# An antibody Fv against a Rhizopogon kinase domain protein

The target is a protein kinase domain-containing protein from Rhizopogon.

Target sequence: MILEFTTPSYLTTSIRGNIRWAAPELFEVPEDDDENEAAPLLSIECDIYSFGSITLQVLTCKVPYYNVKKDHVVLEQVIRGKKPEPPKELQIALVHWEFIERCWLSRSHRPTVGEVVVFVAREL

Starting Fv, with its heavy chain (HC) and light chain (LC) each numbered sequentially: VH: EVQLVQSGAEVKKPGSSVKVSCKASGGTLEGYYVSWVRQAPGQGLEWMGGINPSSGLTNYAQKFQGRVTITADESTSTAYMELSSLRSEDTAVYYCARRQIGAENPDDSSWGQGTLVTVSS VL: NFMLTQPHSVSESPGKTVTISCTRSSGDINIGFVYWYQQRPGSAPTTVIYRYDERKSGVPDRFSGSIDSSSNSASLTISGLKTEDEADYYCQSLDYFTYELVFGGGTKLTVL

Here is the predicted structure of the unmutated complex.
């Protein structure tokens, strides 16, 4: 109830076109004791998560959650921590897949920008 | 239960080649990464290489580069590992293992029963 | 080119807790997922832990995985030890640079 009042409707409208690539913490309601933590939710770690989803899209030519037609279902899956799946018939190298999965870890465990740069440079 | 069923034990002479098969019985290799791992008597697990059966893309451990060839036939759900120029130190149990790519739940990994390859004169 | 170092053997009494370490020689432990496998004598390995800390279905809750950046290691912890836990245990991680799957040397767990 409180979460719906303060977050879902207005946040969903703001980022509707981007929900398939968005980190789940962008949809979290702040705990009552510290509004300063809202700034970290719009952080480099959110961009790293989105990089993982964009990489999946580039490698498969499919948007994240391509198998889910309705955006509100996608949003529910993102909030629950369910990750996008590649098409079963498409080929993703194990090292690419593991890097994508690392981008989707909890915020503090995601790759750094430096690691992303190395990954991109190596895969050219 | 999906089982990876490997071909039977083999006795080989030094300098020859061996080809071990690994069939996904009651399942598929589609969407999996298939690894080949060997274990010499009394020793640990040693990764040899792997393949994405859908694309045919392979990776080989540097130690085996040039001697190992890994292939897959997706229509028969069977992977193969061929090791050439056999030496006595290649005597080991050879395992195939599959790990699902893209699964949210990783419950679908499995290992074959192993294939003993003995290299002796 | 990194190595995963495990103790050669560990032992503990039934009902107690054991921790098997897996130390990465270079690069951060968090740069690639760590998997854990159990191999009972005479049998093929079986997967017990995926991606650091996720249990395979059917693996008891008393098995858990973790990583520790300060010691650059992963750990498999088995609480409430049972005699059936006696096995060899291997950690494994992907070498992101060489694309090789690297196994630890293995740890023989004895339940006394």
């Amino acid at each position: 109830m409180i979460l719906e009042f303060t977050t879902p409707s207005y946040l969903t409208t703001s980022i509707r076109g981007n929900i398939r690539w968005a980190a789940p913490e962008l949809f979290e309601v702040p705990e009552d004791d510290d509004e300063n933590e809202a700034a970290p939710l719009l952080s480099i770690e959110c961009d790293i998560y989105s990089f993982g989803s964009i990489t999946l899209q580039v490698l498969t030519c499919k948007v994240p959650y391509y198998n889910v037609k309705k955006d509100h279902v996608v949003l529910e899956q993102v909030i629950r921590g369910k990750k996008p799946e590649p098409p079963k018939e498409l080929q993703i190298a194990l090292v690419h897949w593991e890097f994508i999965e690392r981008c989707w870890l909890s915020r503090s465990h995601r790759p750094t920008v430096g690691e992303v740069v190395v990954f991109v440079a190596r895969e050219l | 239960e999906v089982q990876l069923v490997q071909s039977g034990a083999e006795v080989k002479k030094p300098g020859s080649s061996v080809k071990v098969s690994c069939k996904a019985s009651g399942g598929t290799l589609e969407g999996y990464y298939v690894s080949w791992v060997r274990q010499a008597p009394g020793q640990g697990l040693e990764w040899m290489g792997g393949i994405n059966p859908s694309s045919g893309l392979t990776n080989y451990a540097q130690k085996f580069q040039g001697r190992v060839t890994i292939t897959a036939d997706e229509s028969t759900s069977t992977a193969y590992m061929e090791l050439s120029s056999l030496r006595s130190e290649d005597t080991a149990v050879y395992y195939c293992a599959r790990r699902q790519i893209g699964a949210e739940n990783p419950d679908d990994s499995s290992w074959g029963q192993g294939t003993l390859v003995t290299v002796s004169s | 080119n990194f190595m995963l170092t495990q103790p050669h053997s560990v032992s503990e009494s039934p009902g107690k807790t054991v921790t098997i370490s897996c130390t990465r020689s270079s690069g951060d432990i968090n740069i690639g997922f760590v998997y854990w496998y159990q191999q009972r004598p005479g049998s093929a390995p079986t997967t017990v832990i995926y991606r650091y800390d996720e249990r395979k279905s059917g693996v008891p809750d008393r098995f858990s995985g973790s990583i520790d950046s300060s010691s650059n290691s992963a750990s498999l912890t088995i609480s409430g030890l049972k005699t059936e836990d006696e096995a060899d245990y291997y950690c494994q991680s992907l070498d992101y640079f060489t694309y090789e799957l690297v196994f630890g040397g293995g740890t023989k767990l004895t339940v006394l």

All structures and outcomes here are computed predictions, and none comes from an experiment.

## CDR-H3 and the surrounding loops

The first mutant changes HC glutamate 30 to serine and LC isoleucine 31 to phenylalanine. HC Glu30 rests against target Lys88, near the like charge of Glu89, while LC Ile31 meets target Arg102 through packing and a backbone hydrogen bond. Modeling suggests that the binder retains its affinity. Ser30 only grazes Lys88, and Phe31 keeps the backbone bond but leans on target Glu115. Losses and gains may cancel, and the starting sequence remains the working design.

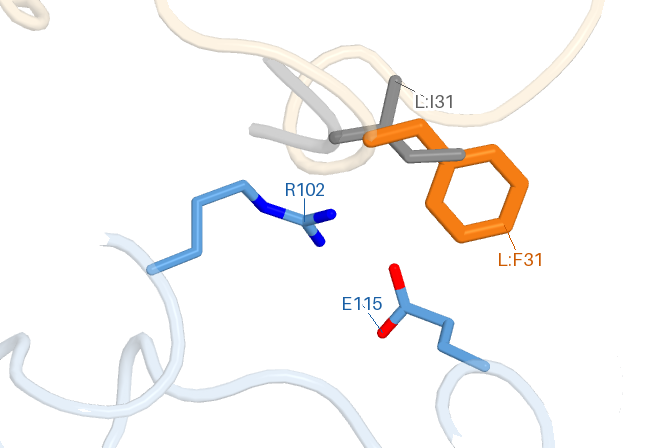
LC isoleucine 31 to phenylalanine beside target Arg102 and Glu115, with the old side chain gray, the new one orange and target residues blue. The close-ups each come from a single predicted structure, whose polar contacts are dashed; the text goes by what most predictions agree on, which may be fewer bonds.

Next, HC isoleucine 101 to proline replaces a side chain lying against target Trp97. This mutant is predicted to match the working design. Proline touches both Trp97 and target Leu90, so its nonpolar ring seems an adequate substitute, but it is not adopted.

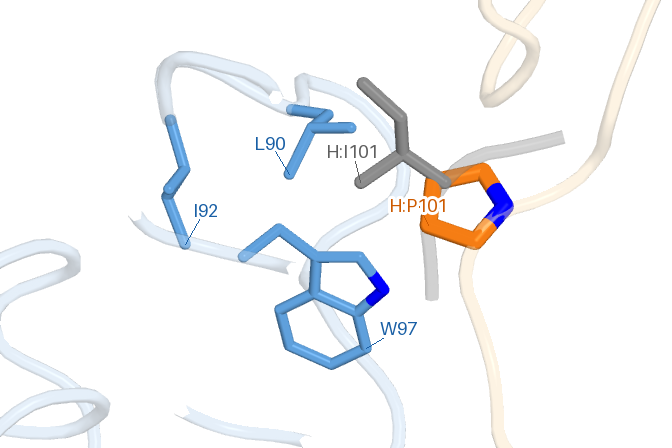
HC isoleucine 101 to proline, with target Leu90, Ile92 and Trp97.

HC glycine 102 to leucine adds a side chain where the loop skims target Glu85, Pro86 and Trp97. With leucine present, the binder's hold is expected to loosen greatly. No reliable bound structure emerges, and glycine stays. Leucine may be too bulky here, or the loop may need backbone angles that only glycine readily adopts.

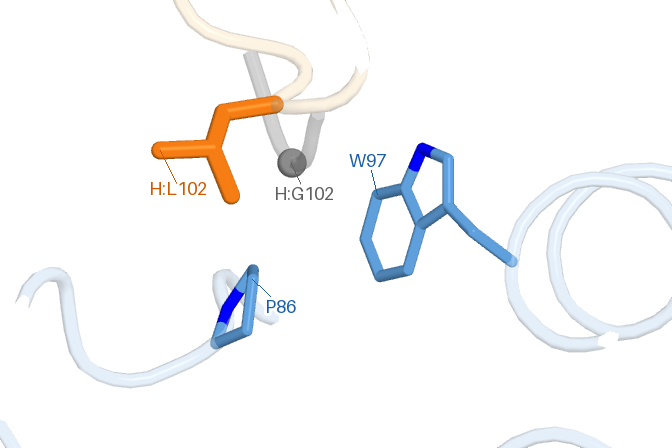
HC glycine 102 to leucine, with target Pro86 and Trp97.

The fourth mutant combines HC alanine 103 to serine with LC phenylalanine 97 to aspartate. Ala103 has no consistent partner, and Phe97 only brushes target Arg122. Predicted binding comes out stronger, and both substitutions enter the working design. Asp97 forms a salt bridge with Arg122, while Ser103 lightly touches target Glu85, Trp97 and Glu101. HC Glu104 also gains a backbone hydrogen bond to Glu85, and LC Tyr99 packs against target Glu123. Charge pairing is a plausible cause, although neither substitution is tested alone.

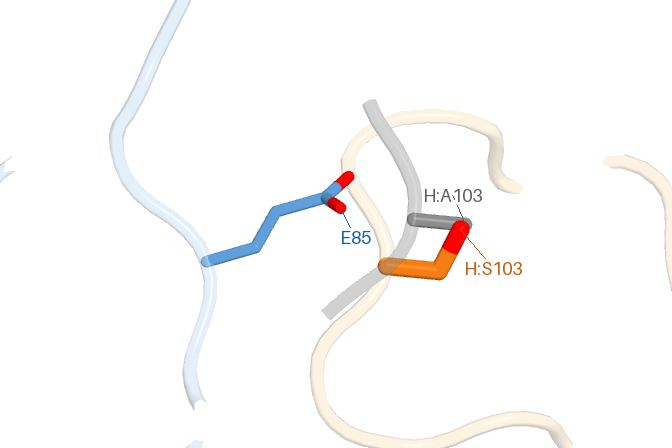
HC alanine 103 to serine, with target Glu85.

## CDR-H1 beside target Gln91

HC glycine 31 to alanine adds a methyl group to a residue in faint contact with target Gln91. Modeling indicates about the same affinity. Alanine finds no steady partner, suggesting that the faint contact matters little, and the working design keeps glycine.

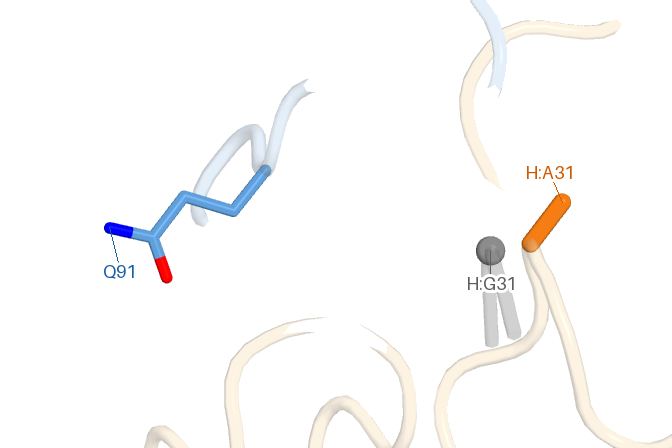
HC glycine 31 to alanine, with target Gln91.

The neighboring substitution, HC tyrosine 32 to histidine, alters another residue that scarcely reaches target Gln91. This mutant is predicted to underperform the working design and is set aside. Histidine touches Gln91 just as lightly, and HC Glu30 gains packing against target Lys88, so the contacts do not explain the decline.

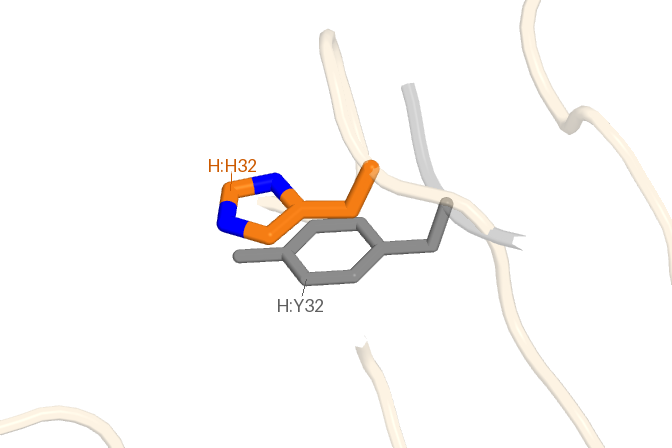
HC tyrosine 32 to histidine, with no target residue near enough to draw.

## The target helices and the adjoining loop

The seventh mutant changes LC phenylalanine 33 to histidine and LC tyrosine 99 to tryptophan. Phe33 lies across target Glu98, Glu101, Arg102 and Leu105. Tyr99 packs against target Val95 and Glu123 and hydrogen-bonds to the latter. With both substitutions present, the computed hold loosens sharply, and neither is kept. The binder can no longer be placed with confidence. Histidine may cover the broad patch poorly, or tryptophan may crowd its site, but the two effects cannot be separated.

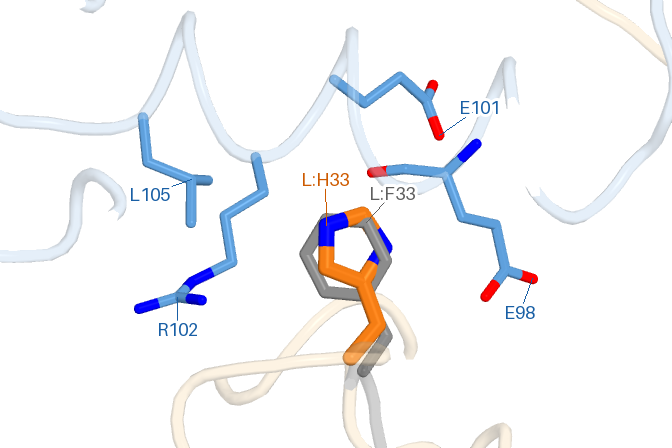
LC phenylalanine 33 to histidine, with target Glu98, Glu101, Arg102 and Leu105.

LC leucine 101 to proline affects a residue that just reaches target Leu94. Modeled binding comes out weaker, so leucine stays. Proline makes no lasting contact, and two hydrogen bonds to the target backbone disappear: HC Asn52 to Ile92, and LC Tyr96 to Phe99. Proline restricts the backbone and lacks an amide hydrogen, so it may reshape CDR-L3 and shift how the Fv sits.

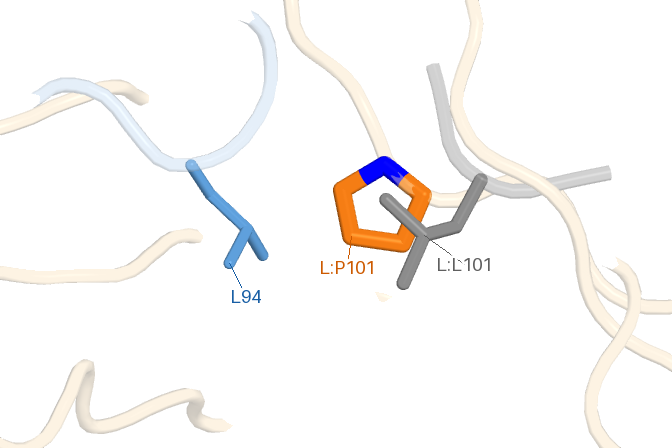
LC leucine 101 to proline, with target Leu94.

The next mutant pairs HC asparagine 52 to phenylalanine with HC isoleucine 101 to valine. Asn52 hydrogen-bonds to the backbone of target Ile92, and Ile101 now touches target Ile92, Leu94 and Trp97. Modeling suggests that affinity is preserved. Phe52 spreads over target Gln91 through Leu94, whereas Val101 reaches only Trp97. Elsewhere, HC Glu30 meets target Lys88 and LC Phe33 gains a backbone bond to target Glu98. The new contacts may simply repay those lost, and the pair is not carried forward.

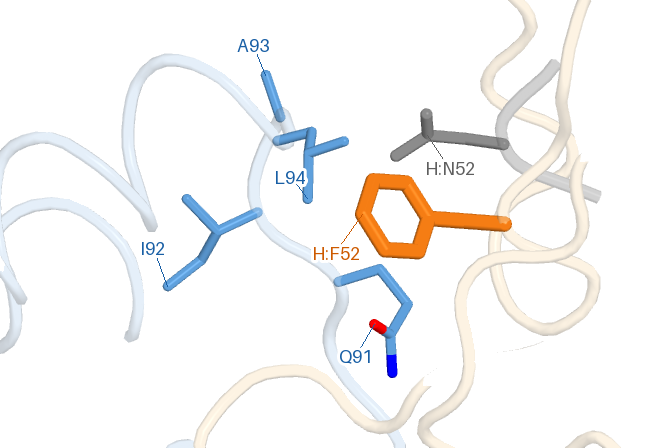
HC asparagine 52 to phenylalanine, with target Gln91, Ile92, Ala93 and Leu94.

HC glutamine 100 to asparagine comes together with LC tyrosine 99 to lysine. Gln100 has no stable contact, while Tyr99 engages target Val95 and Glu123. This mutant is predicted to outperform the working design and replaces it. Lys99 still rests on Val95 and forms a salt bridge with Glu123, while Asn100 remains without a partner. LC Phe33 gains a backbone bond to target Glu98, though HC Ile101 leaves target Ile92 and LC Tyr96 loses its bond to target Phe99. Lysine probably suits this site by offering a hydrocarbon stem to valine and a positive tip to glutamate, but Asn100 could contribute indirectly.

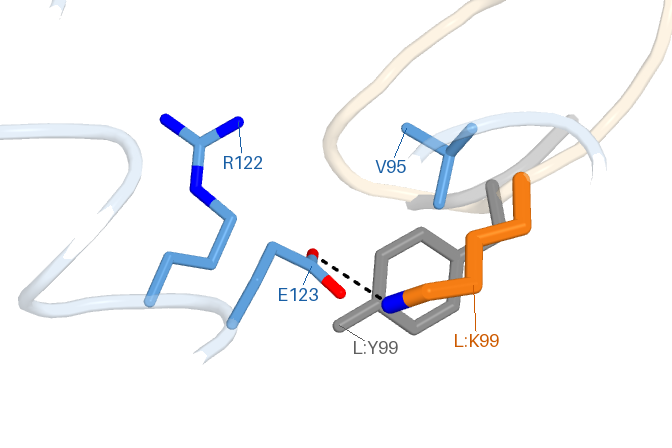
LC tyrosine 99 to lysine, with target Val95, Arg122 and Glu123.

LC asparagine 30 to arginine changes a residue joined to target Arg102 by a backbone hydrogen bond. With arginine in place, the hold is expected to tighten, and the substitution is kept. The backbone bond persists, and LC Tyr96 gains a hydrogen bond to Arg102. Since the arginine side chain acquires no clear partner, its benefit may come from adjusting the neighboring loops.

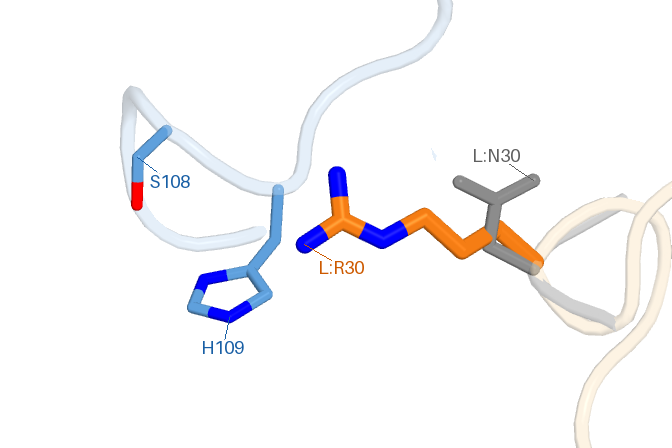
LC asparagine 30 to arginine, with target Ser108 and His109.

## The CDR-H2 rim and the acidic helix face

The twelfth mutant carries HC serine 55 to alanine and LC leucine 101 to histidine. Ser55 sits against target Gln91, and Leu101 grazes target Leu94. Predicted binding comes out about equal, leaving the working design unchanged. Both new residues touch those partners only lightly, and LC Leu94 loses its packing against target Leu94. Tolerance of histidine fits the idea that proline's earlier cost arises in the backbone.

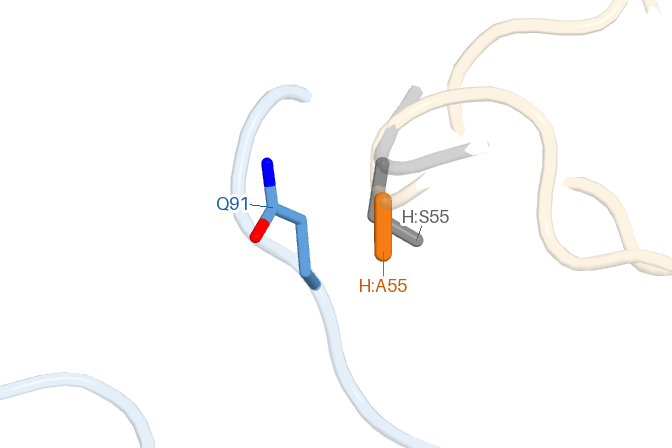
HC serine 55 to alanine, with target Gln91.

HC serine 54 to tyrosine is then combined with LC tyrosine 96 to asparagine. Ser54 skims target Lys88, Glu89 and Leu90, while Tyr96 packs against target Val95 and Glu98 and hydrogen-bonds to Glu98 and Arg102. Modeling suggests that the binder keeps its affinity. Tyr54 settles on Glu89, Asn96 retains only Val95, and LC Phe33 loses its backbone bond to Glu98. Either the new packing compensates or those bonds contribute little. Neither substitution is retained.

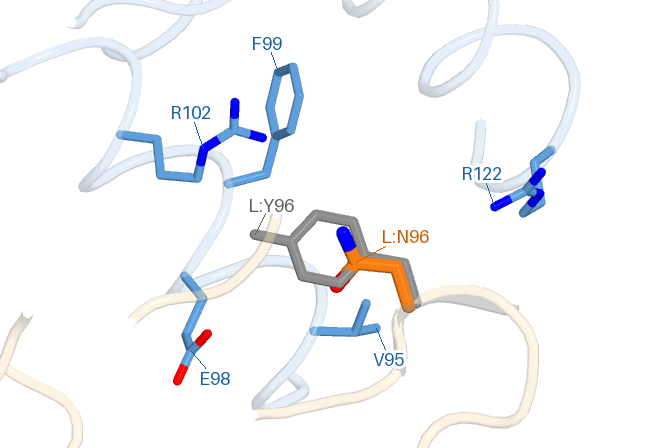
LC tyrosine 96 to asparagine, with target Val95, Glu98, Phe99, Arg102 and Arg122.

HC serine 55 to threonine enlarges the residue lying against target Gln91. This mutant is predicted to bind about as well as the working design. Threonine makes the same contact, its extra methyl apparently adding nothing, and serine stays.

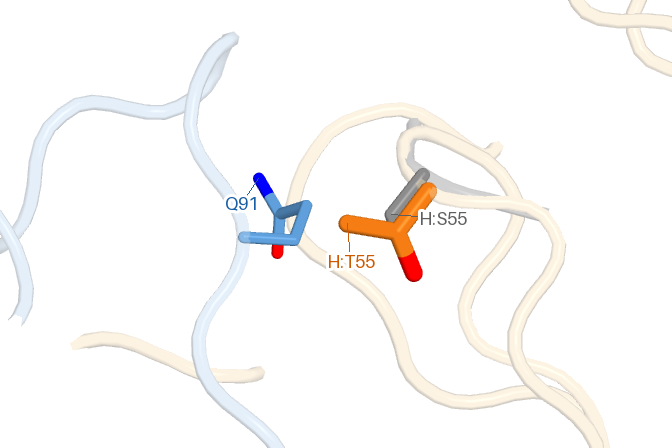
HC serine 55 to threonine, with target Gln91.

Another mutant changes HC arginine 99 to tyrosine and LC arginine 51 to tryptophan. Arg99 brushes target Leu94, and Arg51 forms a salt bridge with target Glu101. With these substitutions, the modeled hold loosens severely, and both are discarded. No dependable pose is found. Loss of the salt bridge is a likely contributor, although either new ring could also disturb the loops.

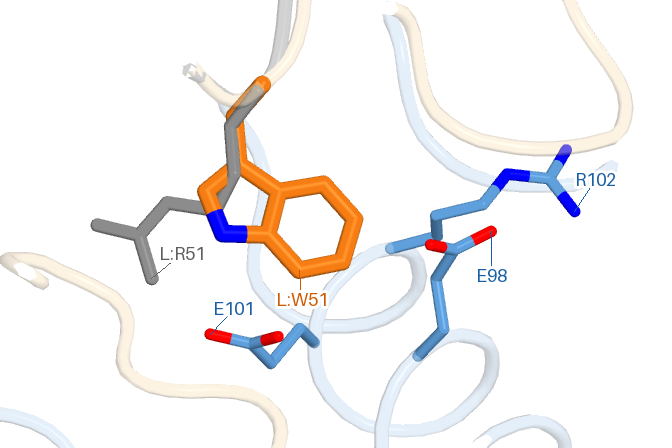
LC arginine 51 to tryptophan, overlaid on the working design's pose, with target Glu98, Glu101 and Arg102.

## The assembled interface

The best design is the eleventh mutant, which is predicted to bind far better than the start and has a confidently modeled interface. It carries HC Asn100 and Ser103 with LC Arg30, Asp97 and Lys99.

Final sequence: VH: EVQLVQSGAEVKKPGSSVKVSCKASGGTLEGYYVSWVRQAPGQGLEWMGGINPSSGLTNYAQKFQGRVTITADESTSTAYMELSSLRSEDTAVYYCARRNIGSENPDDSSWGQGTLVTVSS VL: NFMLTQPHSVSESPGKTVTISCTRSSGDIRIGFVYWYQQRPGSAPTTVIYRYDERKSGVPDRFSGSIDSSSNSASLTISGLKTEDEADYYCQSLDYDTKELVFGGGTKLTVL

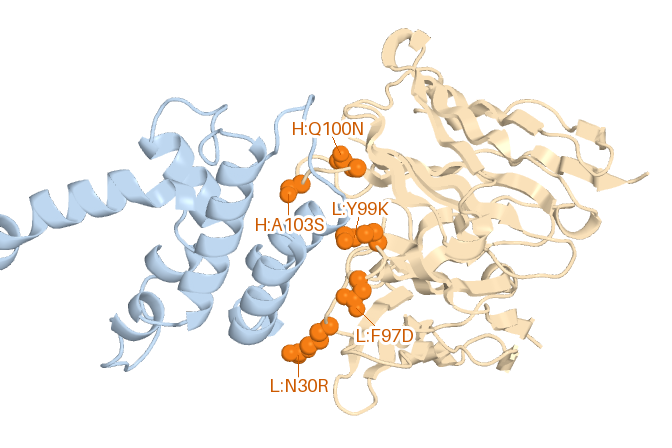
The final complex, with the target pale blue, the binder pale orange and side chains that differ from the start as orange spheres.

## What this target wants from a binder

The predictions favor complementary charges facing the target's helices: LC Arg51 opposite Glu101, LC Asp97 opposite Arg122, and LC Lys99 opposite Glu123. They also favor arginine over asparagine at LC 30, the only gain traced to a single substitution. Nonpolar packing accompanies these charges, with the LC Phe33 ring spanning target Glu98 to Leu105, HC Tyr33 and LC Leu94 against target Leu94, and an aliphatic residue at HC 101 against target Trp97.

HC positions 30, 31, 52, 54 and 55 accept the substitutions tried without predicted benefit. The models disfavor leucine in place of HC Gly102, histidine at HC 32 and proline at LC 101. They also argue against pairing histidine at LC 33 with tryptophan at LC 99, and against trading both HC Arg99 and LC Arg51 for aromatic residues.